# A nanobody against a Rhizobacter heavy-metal-associated domain protein

The target is a heavy-metal-associated domain-containing protein from Rhizobacter sp., possibly one domain of a longer chain.

Target sequence: MITFKVRDMFSSRSAGTIVKSVKALDSGARVRVNMETHSVEIEPSWARPDALREAIGKAGFTPGLAKVSPPKPPFASDVDLSLP

Starting nanobody sequence: QVQLVESGGGLVQAGDSLRLSCAASGRTDSIAAVAWFRQAPGKEREFVAAIDDILDSTYYADSVRGRFTISKDNAKNTVNLRMNSLKSEDTAIYYCAATMILDWRLIPRDSEYSYWGQGTQVTVSS

Predicted complex (target, then binder):
Amino acid sequence: MITFKVRDMFSSRSAGTIVKSVKALDSGARVRVNMETHSVEIEPSWARPDALREAIGKAGFTPGLAKVSPPKPPFASDVDLSLP
Amino acid sequence: QVQLVESGGGLVQAGDSLRLSCAASGRTDSIAAVAWFRQAPGKEREFVAAIDDILDSTYYADSVRGRFTISKDNAKNTVNLRMNSLKSEDTAIYYCAATMILDWRLIPRDSEYSYWGQGTQVTVSS
């Protein structure tokens, strides 16, 4: 999992722009957003950290350095909306 | 800090419609998603519907799909739940909840929601 701090992600609209740019680069990527920490957590399907950072930059935001960490489990939900 | 206040509950007859509103205040620009949950007497709290503020997607529990509509009014910072074709099994306390975290393919569980309203009672009589 690759995490970027995006301190200029001030609103959910900004987060939406970033998510769309990442998905445009790597459509198989799993993206989680934390608006409290201004963090974008990405499990890529193929994209490398440099390409993901560039995609966030091209979206008009200033990503921090990539932090690589073990994958997190997906959010648990009372309703499973992800399958099939 | 976010505060949520529900309104619009009441007593209605089966087949009626009702509109719930959730007014948000505080750091509303940091809300990733708003959801409605409900709890009937003697039952566990269950998910009803959600709307995310990041991708503007809506999600519904199977028991309400096609009858309930969740929507957002950004000018008023409110999230509304339009409930049509109400049934007695829809009787519950309805809670509005907000989260600052969104996984794009899954809705967080109620334990993932950090901010909760006090609830509004909906009672559907036969």

Numbering runs sequentially along each chain, without an antibody scheme. The target's site includes a helical face bearing Ser12, Ala15 and Val19, a strand from Arg30 to Asn34 followed by Met35 and Glu36, and a C-terminal stretch around Phe75. The nanobody's CDR3 loop lies along the strand, forming backbone hydrogen bonds with target Val31, Val33 and Met35, while CDR1 and CDR2 meet the helix.

All structures and outcomes here come from computation, and none has been measured. Each round mutates the best design so far and is compared with it.

## CDR3 and its neighbouring loops

Q: What does A32Y/D110N do? Binder Ala32 grazes target Ser12 and Met35, and binder Asp110 sits near the like charge of target Asp78.

A: The variant ranks far lower and is dropped. It cannot be placed reliably on the target, so no contacts explain the result. Tyrosine may be too large for the space around alanine, but neither mutation is tested alone.

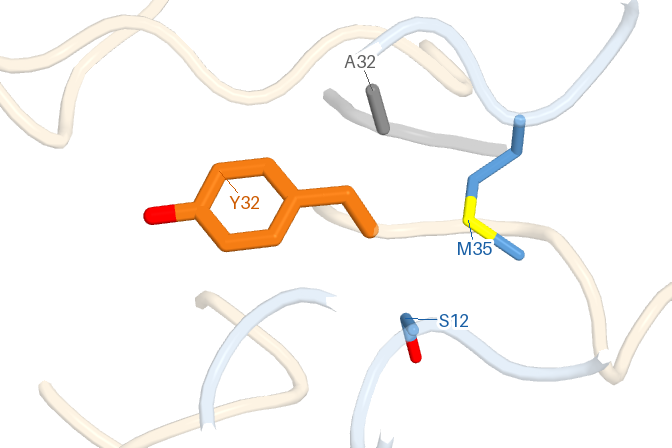
A32Y beside target Ser12 and Met35, with the old side chain gray, the new one orange and target residues blue. These views use one predicted model apiece and draw its polar contacts as dashes; the text counts only contacts that most of the models share.

Q: How does M100H/L102A/I107M fare? Binder Met100 and Leu102 form backbone hydrogen bonds with target Met35 and Val33 respectively. Met100 also rests against target Glu36, and binder Ile107 brushes target Ser77.

A: This is a far poorer predicted binder, with no dependable placement, and it is discarded. The new residues can all form backbone bonds in principle, which suggests that side chains matter in holding this loop in place.

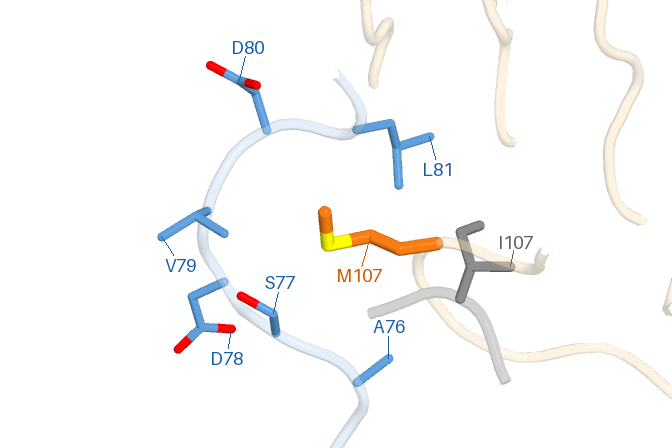
I107M beside the target stretch from Ala76 to Leu81.

Q: What happens with I54F/R105D? Binder Ile54 lies against target Ser12, Ala15, Val19 and Val33. Binder Arg105 touches target Pro74 and is close to another positive residue, target Arg32.

A: The modelled interface deteriorates, and the pair is not kept. Asp105 gains a salt bridge to target Arg30 and a backbone bond to target Leu81, but binder positions 54 and 55 both lose target Val19. A poorer fit on the helix may outweigh the new charge pairing.

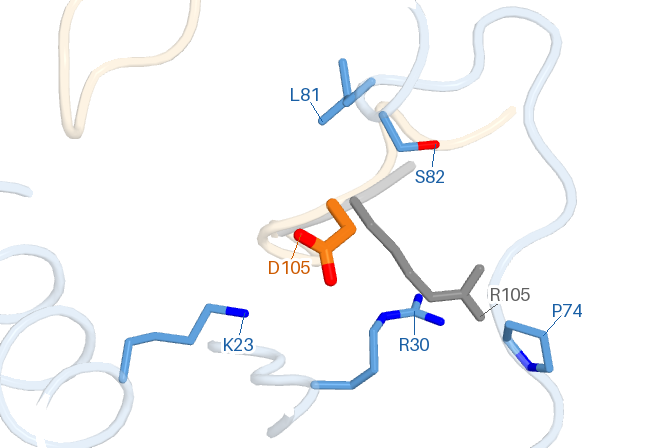
R105D with target Lys23, Arg30, Pro74, Leu81 and Ser82.

Q: What about S30F/I31L/W104Y? Binder Ser30 grazes target Ser12 and Met35, and the backbone of binder Ile31 hydrogen-bonds to Ser12. Binder Trp104 leans on target Arg30 and pairs its backbone with target Val31.

A: The variant is inferior by the score and is set aside. In a shifted pose, Tyr104 keeps the backbone bond and touches target Val31 and Leu83, while Leu31 loses its hydrogen bond and Phe30 makes only faint contact. A looser CDR1 is one possible cause.

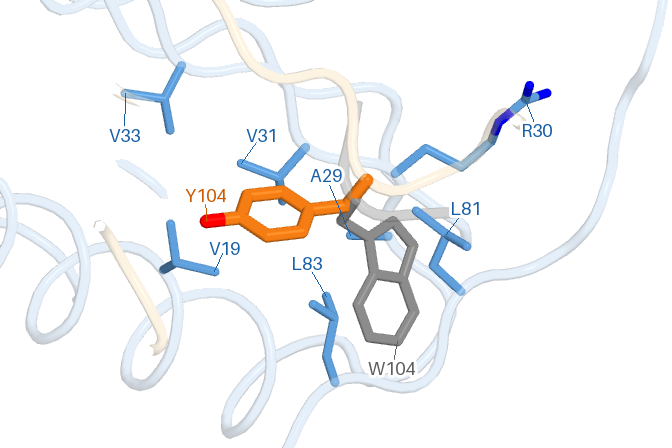
W104Y among target Val19, Arg30, Val31, Val33 and Leu83.

Q: What follows from M100W/R109F? Binder Met100 contacts target Met35 and Glu36, and binder Arg109 rests on target Ala76 and Ser77.

A: The design ranks about the same, so the starting sequence stays. Trp100 keeps both contacts and Phe109 reaches target Val79, while other contacts come and go as the pose shifts. Position 100 seems able to hold a much larger side chain, perhaps because its hydrogen bond uses the backbone.

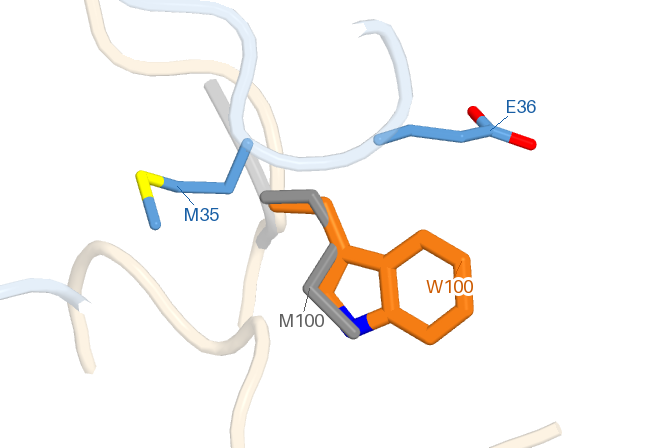
M100W next to target Met35 and Glu36.

## Along the target's strand

Q: How does D103I/E112S compare? Binder Asp103 forms a salt bridge with target Arg32, and both it and binder Glu112 touch target Phe75.

A: The modelled interface deteriorates sharply, and the pair is dropped. Ile103 still touches Arg32 but cannot pair with its charge, and Ser112 only skims target Asp78. Removing acidic groups near the target's arginines is probably costly, and a new hydrogen bond from binder Tyr115 to target Glu36 does not compensate.

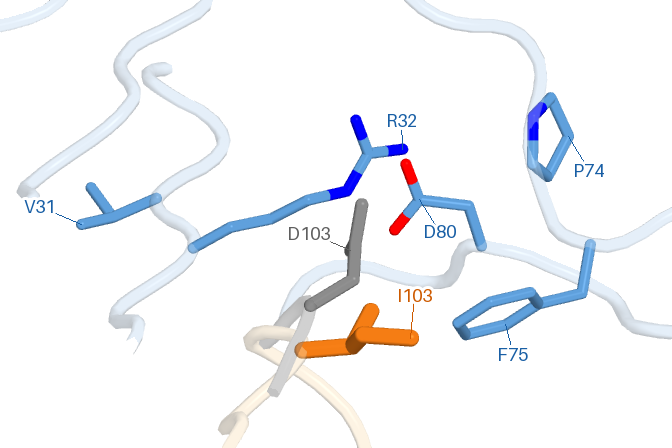
D103I with target Val31, Arg32, Pro74, Phe75 and Asp80.

Q: What does I31T/L102E do? Binder Ile31 and Leu102 use their backbones to hydrogen-bond with target Ser12 and Val33 respectively.

A: The result is a far poorer predicted binder and is not retained. No reliable pose emerges. A charge beside the nonpolar Val33 could be unfavorable, although the CDR1 mutation may contribute.

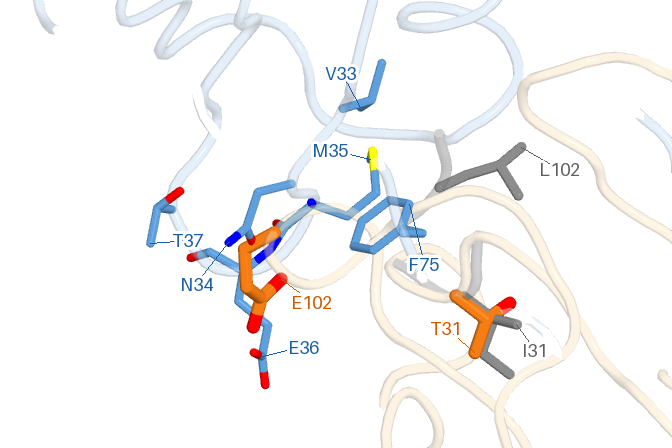
L102E/I31T laid onto the earlier design's pose, with target Val33 to Thr37 and Phe75.

Q: What about D103P alone? Binder Asp103 pairs with target Arg32 and lies against target Phe75.

A: It ranks lower and is left behind. The pose shifts, and Pro103 has no lasting contact with the target. Both replacements of this aspartate lose the salt bridge, which points to its charge as useful, though proline may also distort the loop.

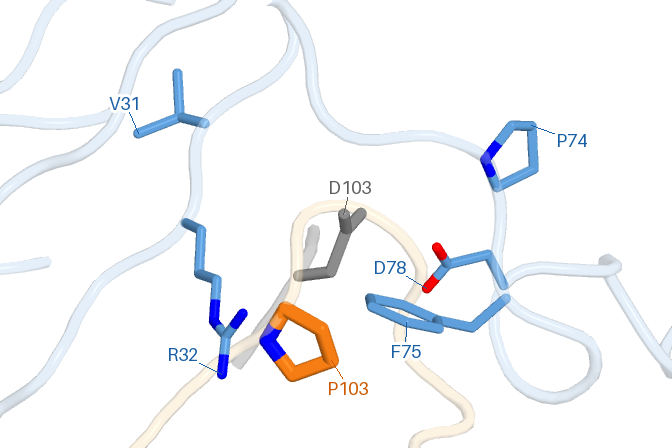
D103P near target Val31, Arg32, Pro74, Phe75 and Asp78.

Q: What does R105D do by itself? Binder Arg105 touches target Pro74 and sits near target Arg32.

A: The modelled interface improves, making this the best design so far. The pose shifts, and binder Asp105 and Asp103 both form salt bridges with target Arg30, while binder Trp104 gains target Val19 and Val33. Exchanging repulsion for attraction is the likely reason. The result also implicates I54F in the setback of round 3.

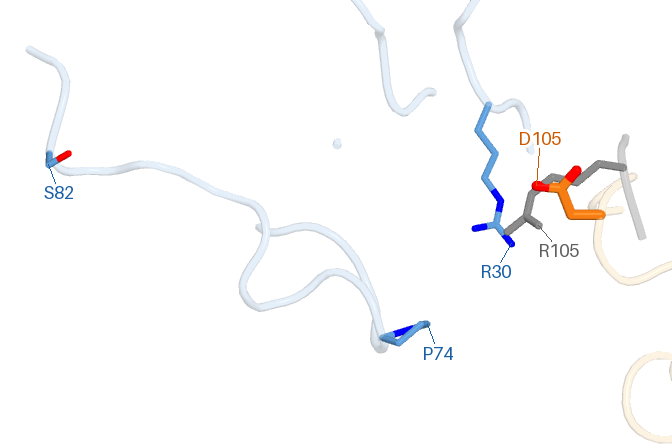
R105D with target Arg30, Pro74 and Ser82.

Q: How does W104T fare? Binder Trp104 now rests against target Val19, Val31 and Val33.

A: The two designs are about level by the score, so tryptophan stays. Thr104 holds no persistent contact, but in the shifted pose binder Asp29 regains a backbone bond with target Ser12, and binder Ile54 reaches Val19. These gains may offset the missing ring.

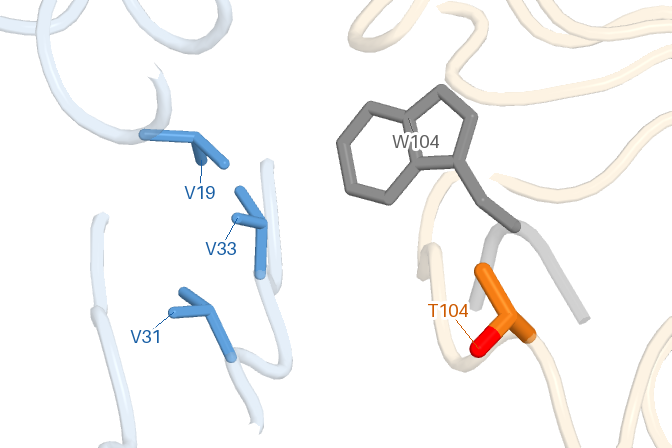
W104T facing target Val19, Val31 and Val33.

Q: What happens with M100V/L102F/L106G? Binder Met100 contacts target Met35 and Glu36, binder Leu102 pairs its backbone with target Val33, and binder Leu106 brushes target Arg30 and Arg32.

A: This is a better predicted binder, and all three mutations are carried forward. Phe102 keeps the backbone bond and settles against target Val19 and Val33. Val100 preserves the old contacts, Gly106 makes no lasting ones, and binder Trp104 gains target Lys23 and a backbone bond to target Val31. The phenyl ring plausibly covers a nonpolar patch between helix and strand, though this round does not isolate it.

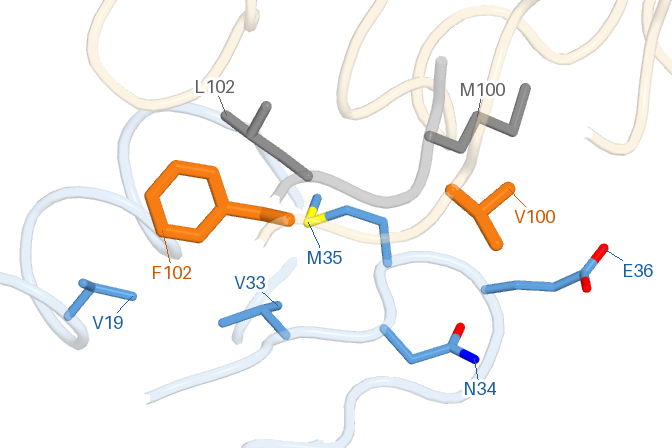
M100V/L102F with target Val19 and Val33 to Glu36.

## The rim and centre of the site

Q: What does S30Q change? Binder Ser30, in CDR1, only grazes target Met35.

A: The ranking is essentially unchanged, and serine remains. Gln30 reaches target Glu36, but an extra contact at this edge apparently adds little.

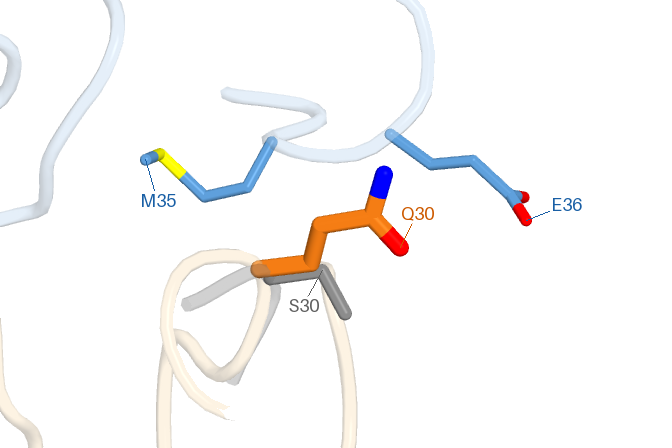
S30Q beside target Met35 and Glu36.

Q: What about V100M/F102M? Binder Val100 contacts target Met35 and Glu36, while binder Phe102 covers target Val19 and Val33 and bonds to the latter's backbone.

A: The variant is far inferior by the score and is discarded. Both positions keep their backbone bonds, but Met102 loses the side-chain contacts with the valines, and binder Asp53 loses its hydrogen bond to target Ser12. Since methionine and valine make the same contacts at 100, the missing ring is the likelier cause.

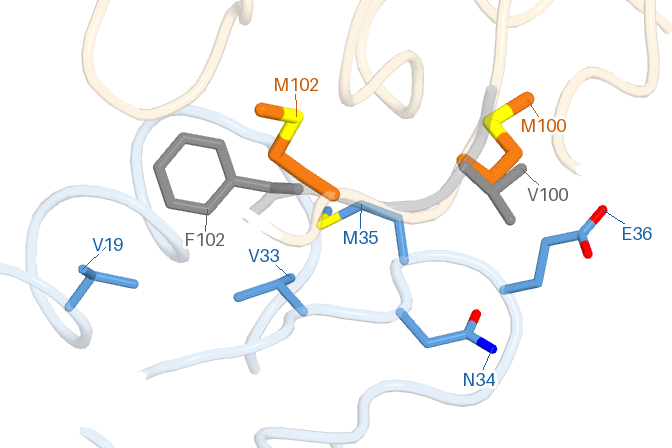
V100M/F102M with target Val19 and Val33 to Glu36.

Q: How does I107H compare? Binder Ile107 lies against Leu81 in the target's C-terminal stretch.

A: The modelled interface holds about steady, and the mutation is not adopted. His107 has no stable contact with the target, so the contact with Leu81 appears dispensable.

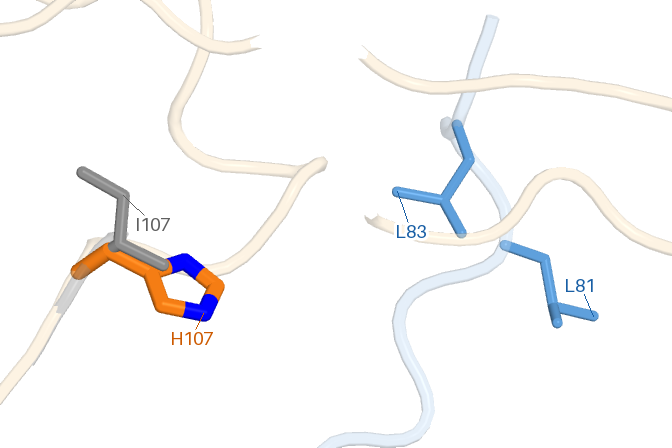
I107H near target Leu81 and Leu83.

Q: What follows from P108S/S111G? Neither binder Pro108 nor binder Ser111 touches the target consistently.

A: The design ranks far lower and is dropped. The new residues make no lasting contact either, yet binder Phe102 loses target Val19 and binder Asp53 loses target Ser12. Removing a proline and adding a glycine both free the backbone, so CDR3 may hold its shape less well.

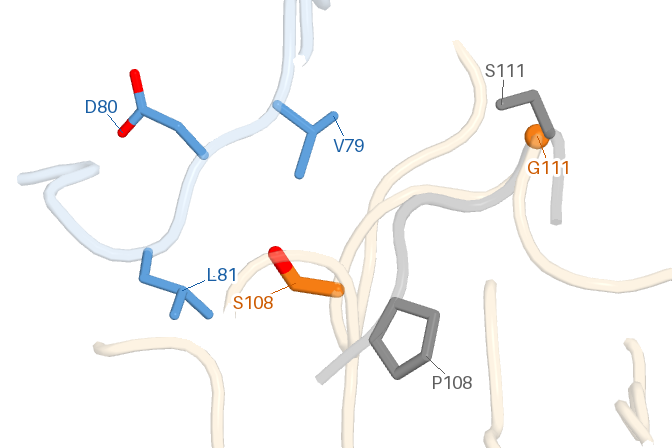
P108S/S111G, with the old binder laid onto the new pose, near target Val79, Asp80 and Leu81.

Q: What does D110A do? Binder Asp110 has no persistent target contact in the best design so far.

A: It gives a comparable predicted binder, and aspartate stays. Ala110 just brushes target Asp78, suggesting that charge at this position matters little.

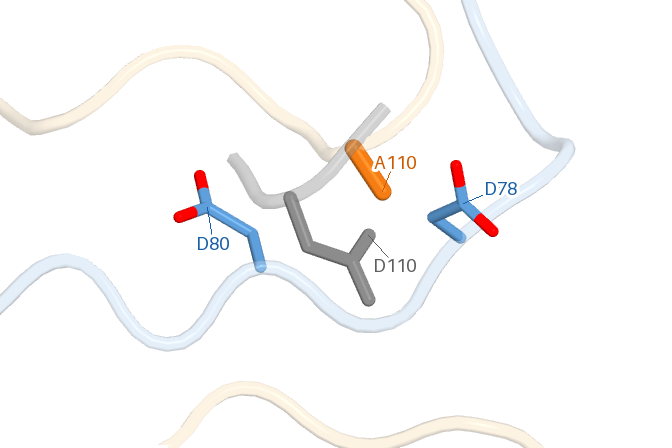
D110A near target Asp78 and Asp80.

## CDR1 and the middle of CDR3

Q: How does D29S/F102N/D105G fare? Binder Asp29 grazes target Phe10 and Met35, binder Phe102 covers target Val19 and Val33, and binder Asp105 pairs with target Arg30.

A: The modelled interface deteriorates greatly, and none of the three is kept. Ser29 gains a hydrogen bond to the backbone of Phe10, but Asn102 retains only its backbone bond, Gly105 cannot form a salt bridge, and binder Glu112 loses its own with target Arg32. Lost nonpolar cover and lost charge pairing probably both contribute.

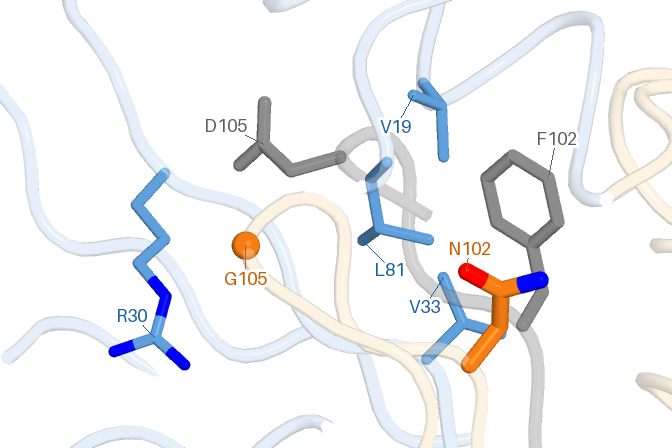
F102N/D105G with target Val19, Arg30, Val33 and Leu81.

Q: What happens with S30L/D53E/F102I? Binder Ser30 skims target Met35, binder Asp53 touches and hydrogen-bonds to target Ser12, and binder Phe102 rests on target Val19 and Val33.

A: This far poorer predicted binder is set aside. Leu30 makes only light contact, Glu53 loses the hydrogen bond, and Ile102 keeps just its backbone bond. Being nonpolar may not suffice at 102 without the ring's reach, although the longer acid at 53 could share the blame.

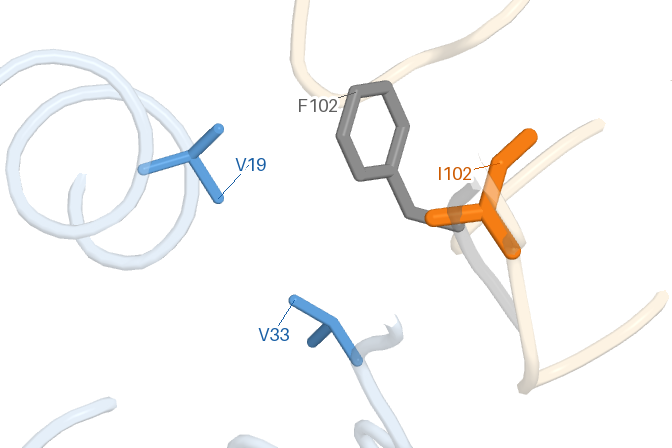
F102I facing target Val19 and Val33.

Q: What about D29W/W104T? Binder Asp29 grazes target Phe10 and Met35. Binder Trp104 leans on target Val19 and Lys23 and pairs its backbone with target Val31.

A: The variant is superior by the score, and both mutations are kept. Thr104 retains the backbone pairing, rests against Val31 and adds a hydrogen bond to its backbone. Trp29 lightly touches target Phe10 to Ser12 and Met35, while binder Ile54 and Leu55 gain target Val19. The smaller threonine may let CDR2 close on the helix. However, W104T alone is neutral in round 10, so the gain could depend on Trp29 or on the mutations from round 11.

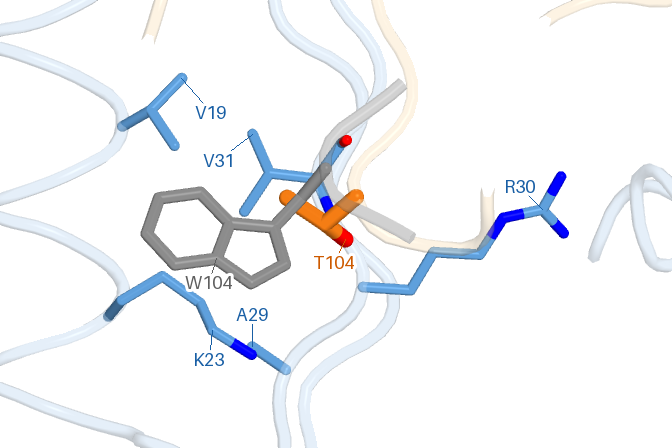
W104T with target Val19, Lys23, Ala29, Arg30 and Val31.

## The whole interface

The best design overall comes from round 19. It carries D29W/M100V/L102F/W104T/R105D/L106G, ranks far higher than the start and has a confidently predicted interface.

Final sequence: QVQLVESGGGLVQAGDSLRLSCAASGRTWSIAAVAWFRQAPGKEREFVAAIDDILDSTYYADSVRGRFTISKDNAKNTVNLRMNSLKSEDTAIYYCAATVIFDTDGIPRDSEYSYWGQGTQVTVSS

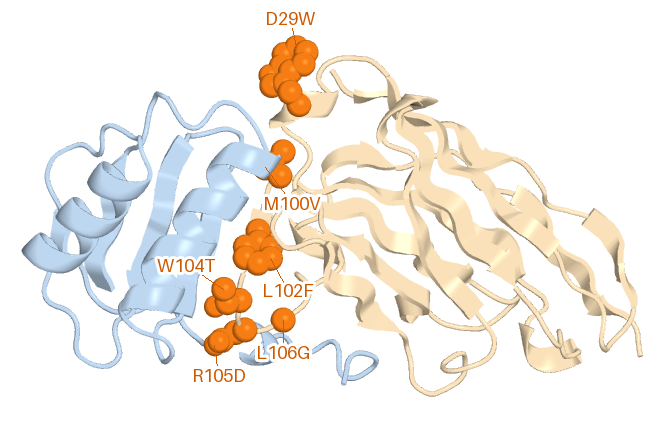
The whole final complex, with the target pale blue, the binder pale orange and side chains that differ from the start as orange spheres.

The predictions favor a CDR3 that pairs its backbone at positions 100, 102 and 104 with target Met35, Val33 and Val31. Position 100 keeps its contacts as methionine, tryptophan or valine. Position 102 appears more selective, since of the residues tried only phenylalanine covers target Val19 and Val33. At 104, a small, hydrogen-bonding threonine serves well in the final combination.

They also favor acidic binder residues at 103, 105 and 112, facing target Arg30 and Arg32, with the clearest evidence for the aspartates at 103 and 105. Against the helix, they favor binder Asp53 beside target Ser12, and the aliphatic binder residues Ile54 and Leu55 on target Val19.

The changes to avoid, by these predictions, are arginine at 105, loss of the acid at 103, phenylalanine at 54 and, probably, loss of the ring at 102. Replacing binder Pro108 and Ser111 together with more flexible residues is also disfavored, even when neither holds a lasting contact with the target. Single mutations at binder rim positions 30, 107 and 110 make little predicted difference.